Researcher: The target is a YolD-like protein from Bacillales: MAKTKTPTKKKEPKHPERDEFDLEEIANVLTEAMGEKQIKAFSIYKRDEPLEGTVANMDANTKLIHIKDRYMGIHKVHFLDILKVSDVE

The starting binder is a nanobody: QVQLVESGGGLVQPGGSLRLSCAASGRTFRFYIMNWVRQPPGKGLEWVSGINLNDGSTTYADSVEGRFTIIRDNDKKMVYLQMTSLKTEDTAVYYCARTFLFTGRMDYEGQGTQVTVSS

Here is the predicted structure of the unmutated complex.
Amino acid sequence: MAKTKTPTKKKEPKHPERDEFDLEEIANVLTEAMGEKQIKAFSIYKRDEPLEGTVANMDANTKLIHIKDRYMGIHKVHFLDILKVSDVE
Amino acid sequence: QVQLVESGGGLVQPGGSLRLSCAASGRTFRFYIMNWVRQPPGKGLEWVSGINLNDGSTTYADSVEGRFTIIRDNDKKMVYLQMTSLKTEDTAVYYCARTFLFTGRMDYEGQGTQVTVSS
Repeated sequence: MAKTKTPTKKKEPKHPERDEFDLEEIANVLTEAMGEKQIKAFSIYKRDEPLEGTVANMDANTKLIHIKDRYMGIHKVHFLDILKVSDVE
Repeated sequence: QVQLVESGGGLVQPGGSLRLSCAASGRTFRFYIMNWVRQPPGKGLEWVSGINLNDGSTTYADSVEGRFTIIRDNDKKMVYLQMTSLKTEDTAVYYCARTFLFTGRMDYEGQGTQVTVSS
């Protein structure tokens, strides 16, 4: 069967394959960061550079995380596309 | 980790009523669907009802619609299942379980509460 783990749909997957333990940890970190207004670095699927900012909203209906960067820009990033959340030093 | 604690079960006659309680903890409470699932004797798990803790919308299995009401109290981090017009087929261990809204993954960790409907 498929050794590449690429979906047979022949199209770029909408979201990367994820480890469920990673997703649980990411969800906890995002929720805490939003409630405590923490500045974080977000590694995002198909983006070369981490996005830095705060979690302004977690929209459960769209599954989008709204990240406000240092220039007041709002980035709406799907939860499954957030690969890692790190501290900014 | 977050614990889900069920209570309120008991022995009741057909046609009777019970209210089950589910206590949860943690700051992410509002980003879950809280579900009641049940396990009748000798059978697998059966989904009963769910409430979206973010928007308050509710869903019910056909077998309980019109008889059971799921209720939230976000301030106290509680979810209730008000059961009425109970039938012998409602006999089961009832568990509360969480579905995370952003992934759809269901978690269940409680010991459950026994409901027995018998003459």

How does it sit?

Modeller: The structures and outcomes here are computed predictions about the interface, not measurements. Numbering runs sequentially along each chain. Binder F102 lies against target M58, D59, A60, K63, I65 and F79, with its neighbours F100, L101 and T103 packing nearby. Binder R27 and T28 touch target T31, and binder R105 forms salt bridges with target E20 and E24.

Researcher: Should F31Q with N54I bind worse than this parent sequence?

Modeller: Yes, it is predicted to. Binder F31 rests on target M34 and M58, while binder N54 grazes target A60. The variant cannot be placed reliably. Polar glutamine may suit the methionines poorly, but the two mutations cannot be separated.

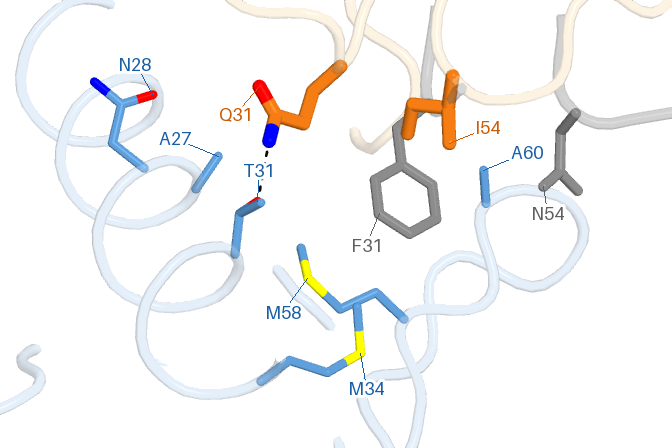
F31Q and N54I near target M34, M58 and A60, with old side chains gray, new ones orange and target residues blue. The close-ups each come from a single predicted structure, whose polar contacts are dashed; only those that persist from model to model count as bonds in the text.

Researcher: Would F100L bind better or worse?

Modeller: Neither; the prediction is about level. Leucine keeps the packing on target A27 and F79, so the ring seems dispensable. Binder R27 and T28 gain contacts with target E25 and N28, without net benefit. Only improvements are carried forward, so the parent sequence stays.

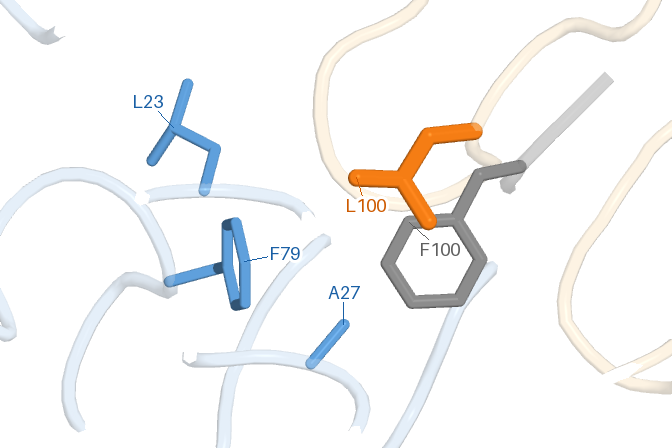
F100L beside target L23, A27 and F79.

Researcher: After T28I, does binding go down?

Modeller: No, predicted binding stays level. Isoleucine keeps touching target T31 and also reaches target A27 and N28, but that extra nonpolar contact apparently adds little.

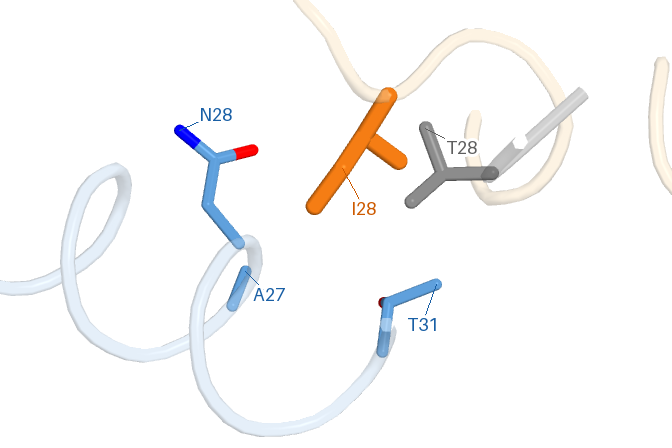
T28I beside target A27, N28 and T31.

Researcher: Should F100H with L101F bind worse?

Modeller: Yes, it is expected to. Binder F100 covers target A27 and F79, while binder L101 touches target A60 and hydrogen-bonds through its backbone to target K63. No dependable pose emerges afterwards, so a more polar histidine or a bulkier phenylalanine is only a possible cause.

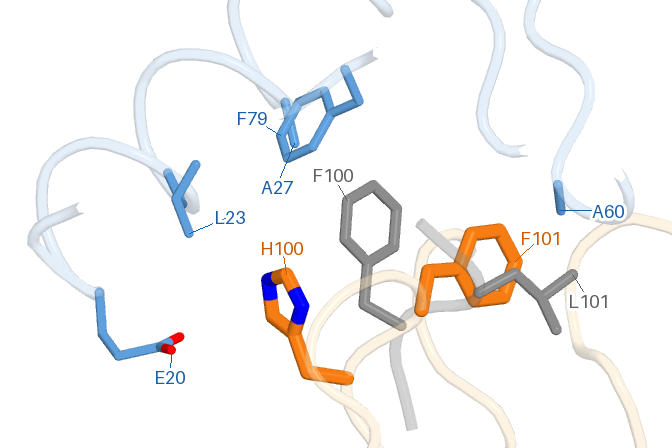
F100H and L101F near target A27, A60 and F79.

Researcher: Is F31L with R105L better or worse?

Modeller: About the same, as modelled. The pose shifts, and binder residue 31 trades target M34 and M58 for A27. Binder residue 105 loses its salt bridges to target E20 and E24. A gain could be masking a loss.

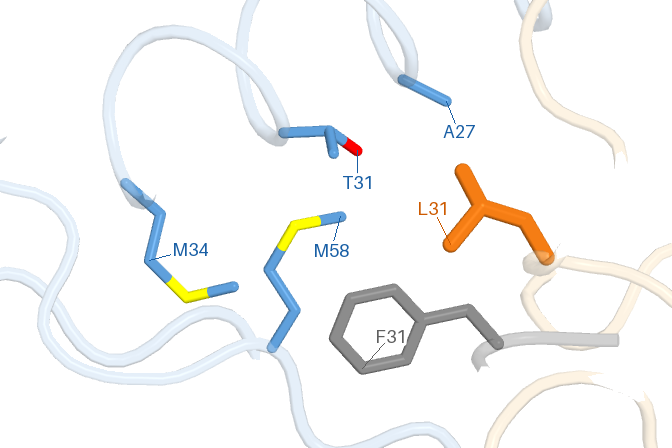
F31L among target A27, T31, M34 and M58.

Researcher: Does binding drop after T28N with D107T?

Modeller: No, predicted binding rises sharply, making this the parent sequence. Where threonine rested on target T31, asparagine hydrogen-bonds to target N28 and T31. Binder residue 107, previously without a stable contact, now lies against target E20, although binder L101 loses its backbone bond. Pairing polar groups and removing a negative charge near a glutamate could both help.

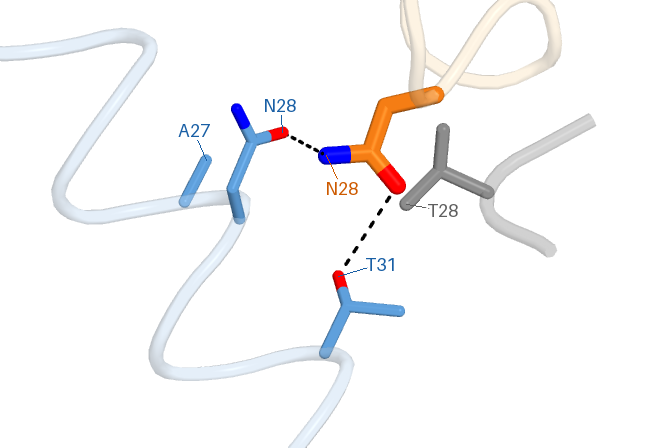
T28N beside target A27, N28 and T31.

Researcher: Should L101T with T107N bind worse?

Modeller: Yes, far worse in the prediction. Binder T101 still meets target A60, with a less hydrophobic side chain. Binder N107 only brushes target E20 and E24, and binder R98 loses its salt bridge to E24. Either site could be responsible.

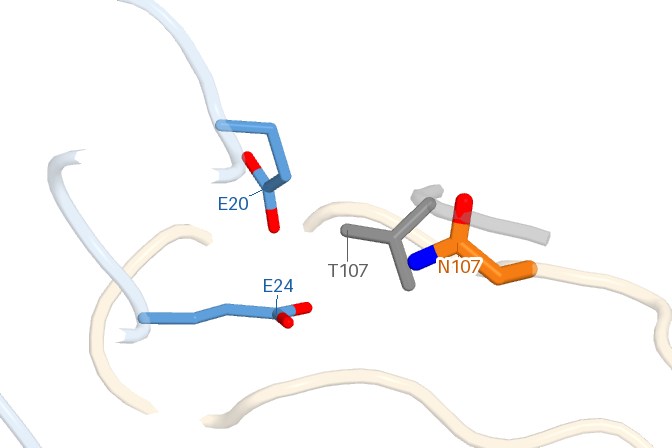
T107N near target E20 and E24.

Researcher: Would R105D bind better or worse?

Modeller: It is predicted to bind worse. Arginine forms a salt bridge with target E20, whereas aspartate merely skims target T6. Binder R98 picks up E20, but binder E109 also comes close to that like charge. This acidic patch probably disfavors added negative charge.

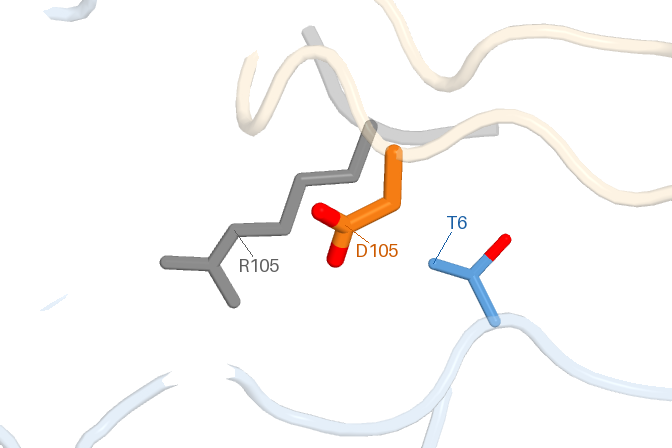
R105D near target T6, with the old binder laid onto the new pose.

Researcher: Does F102Y lower binding?

Modeller: Yes, computed binding goes down. Tyrosine keeps target D59, A60, K63, I65 and F79 but loses M58, while binder F100 gains target L23. The added hydroxyl may fit poorly in this partly hydrophobic site.

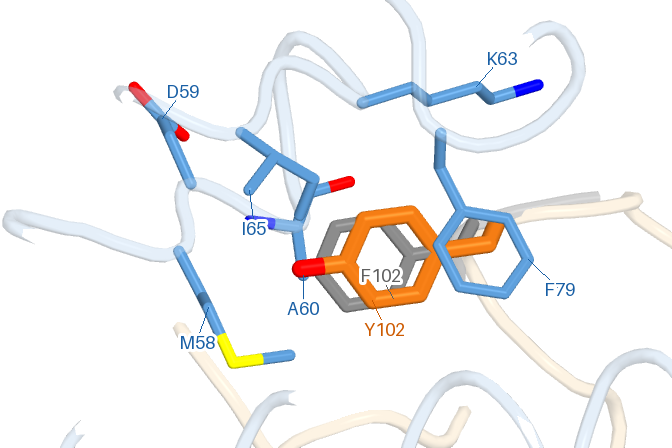
F102Y among target M58, D59, A60, K63, I65 and F79.

Researcher: Should Y32F with R105L bind worse?

Modeller: Yes, that is the prediction. Without its hydroxyl, binder residue 32 loses a hydrogen bond to target E24. Leucine cannot keep the salt bridge to target E20, and binder T107 leaves E20 too. Both mutations remove partners for the glutamates, which plausibly explains the decline.

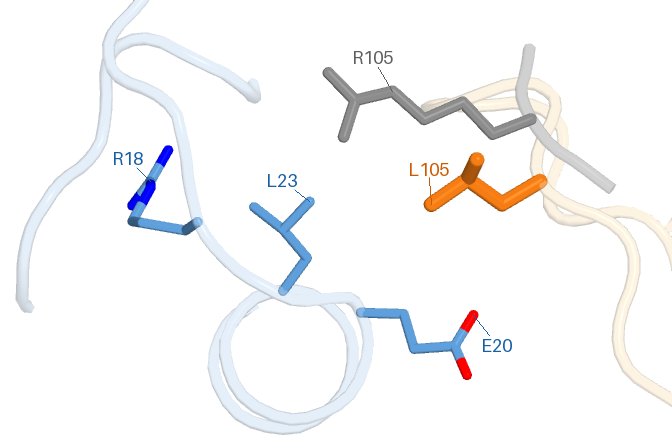
R105L near target R18, E20 and L23.

Researcher: Is R27H with L101I better or worse?

Modeller: Far worse, as modelled. Histidine only grazes target N28, where arginine packed, and isoleucine retains leucine's contact with target A60. These small differences do not explain so large a loss.

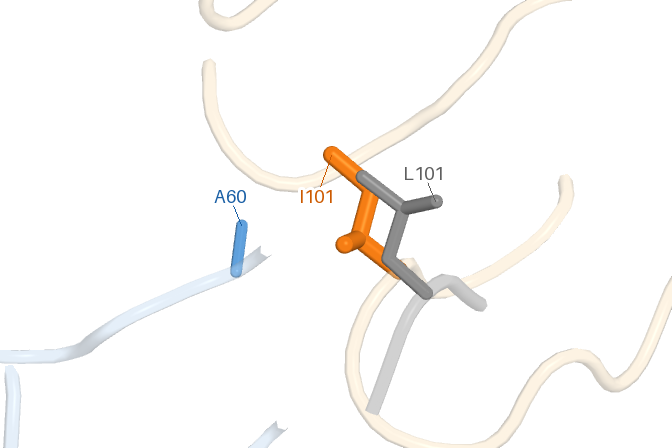
L101I beside target A60.

Researcher: After R27F, does binding fall?

Modeller: Yes, it is expected to. Binder residue 27 leaves target N28 and scarcely reaches E24. The pose shifts: despite some new packing, binder N28 loses its bond to target T31, and binder F31 and F102 lose target M58 and D59, respectively. Arginine may suit this polar surface better than a ring.

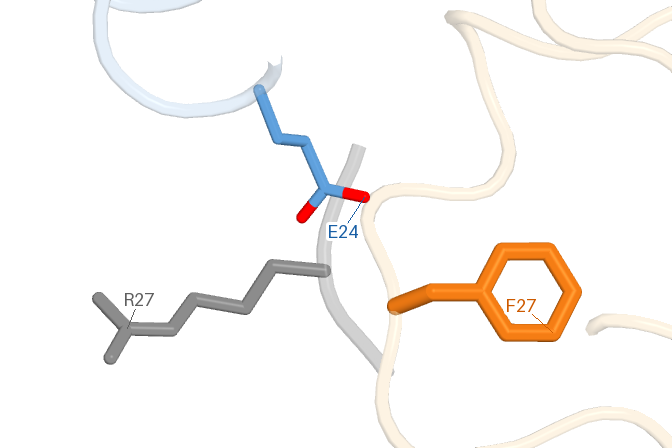
R27F near target E24, with the old binder laid onto the new pose.

Researcher: Should F29L with F100L bind worse?

Modeller: No, it is predicted to bind better and becomes the parent sequence. Binder residue 29 has no stable target contact either way, and binder L100 keeps target E24, A27 and F79. Binder T103 gains F79, while binder N28 loses its bond to target T31. F100L alone was neutral earlier, so F29L may act indirectly, but the background differs and the contacts leave the cause open.

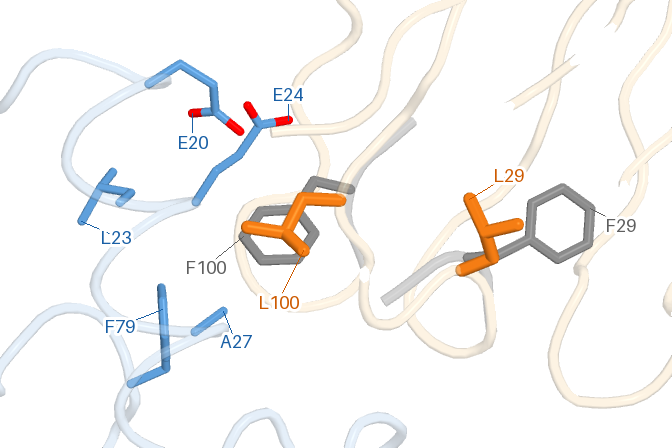
F29L and F100L, with target L23, E24, A27 and F79.

Researcher: Would R98H with L100R bind better or worse?

Modeller: Far worse, by prediction. Histidine loses the salt bridge to target E24. Binder R100 takes it over and bonds to target N28, but abandons F79. The pose shifts, and binder N28 and Y32 lose their hydrogen bonds. The new polar contacts apparently cannot replace the old arrangement.

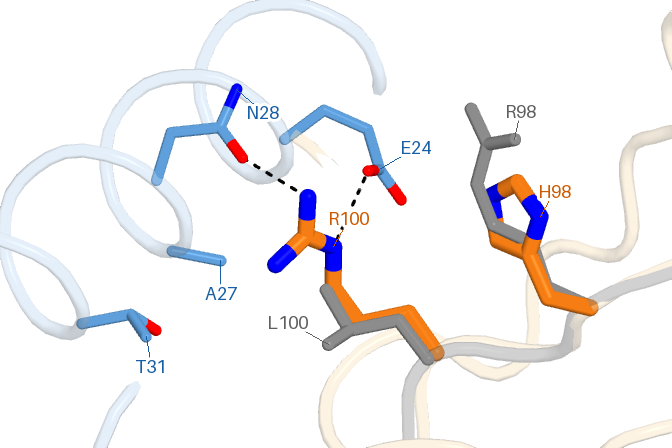
R98H and L100R with target E24, A27, N28 and T31, the old binder laid onto the new pose.

Researcher: Does N28T with L100F reduce binding?

Modeller: Yes, modelled binding goes down. Threonine loses the bond to target N28 and the contact with T31. Phenylalanine adds target E20 and L23, yet binder T103 and T107 lose packing. The ring may displace its neighbours, though the missing hydrogen bond could matter as much.

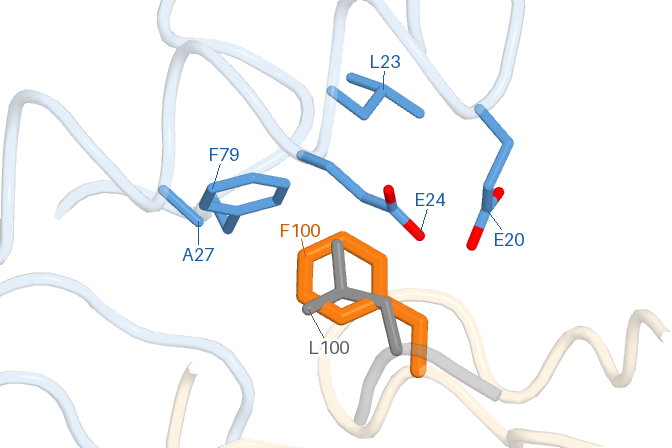
L100F among target E20, L23, E24, A27 and F79.

Researcher: Should F31L alone bind worse?

Modeller: No, it is expected to bind better, and it is carried forward. The side chain moves from target M58 to A27. Binder L100 gains target L23, and binder L101 regains its backbone bond to target K63, although binder Y32 loses its bond to target E24 and binder T107 leaves target E20. Smaller leucine may let the neighbouring loop settle, a benefit R105L perhaps hid earlier.

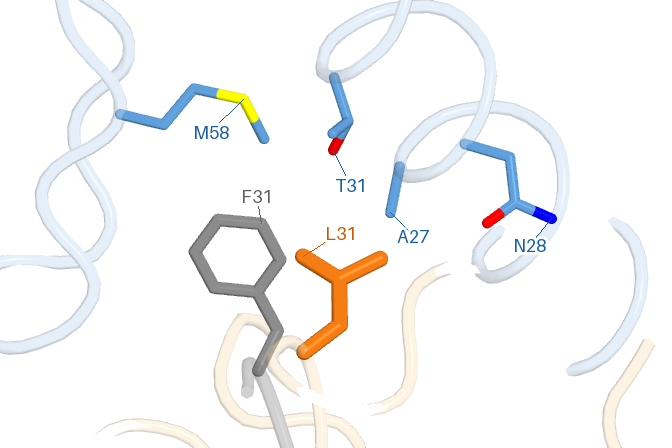
F31L among target A27, N28, T31 and M58.

Researcher: Is R27S with Y32N better or worse?

Modeller: Predicted binding is far worse. In the parent sequence, R27 forms a salt bridge with target E25 and touches target N28, while binder Y32 lies against target E24. Shorter side chains may not reach, but the variant has no trustworthy pose to confirm that.

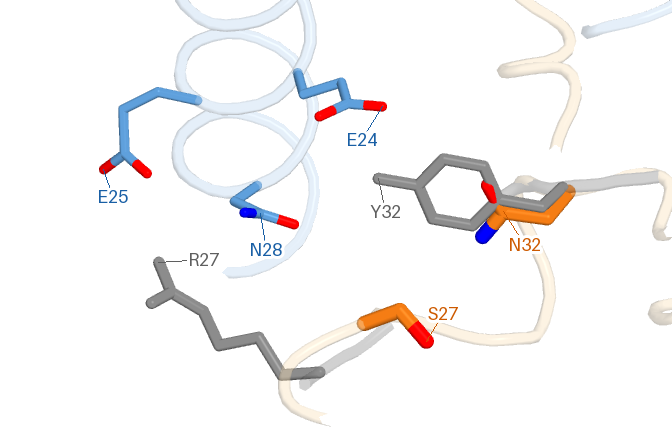
R27S and Y32N near target E24, E25 and N28, with the variant laid onto the earlier design's pose.

Researcher: Which design is best overall?

Modeller: The one carrying T28N, F29L, F31L, F100L and D107T, predicted to bind far better than the start, with a confidently modelled interface: QVQLVESGGGLVQPGGSLRLSCAASGRNLRLYIMNWVRQPPGKGLEWVSGINLNDGSTTYADSVEGRFTIIRDNDKKMVYLQMTSLKTEDTAVYYCARTLLFTGRMTYEGQGTQVTVSS

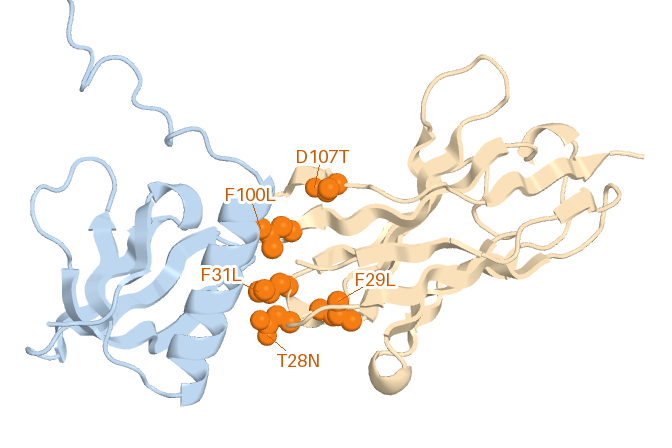
The final complex, with the target pale blue, the binder pale orange and side chains that differ from the start as orange spheres.

Researcher: What does this target want from a binder?

Modeller: The predictions favor hydrophobic packing flanked by polar partners. Binder F102 fits among target M58, I65 and F79, supported by binder leucines at 31, 100 and 101. Binder arginines at 27, 98 and 105 pair with target E25, E24 and E20, respectively. Binder N28 hydrogen-bonds to target N28, binder Y32 covers target E24, and neutral binder T107 ends up against target F21.

They disfavor aspartate at binder position 105, tyrosine at 102 and phenylalanine at 27. Polar replacements at 100 and any tested departure from leucine at 101 also look risky, though that evidence comes only from paired mutations.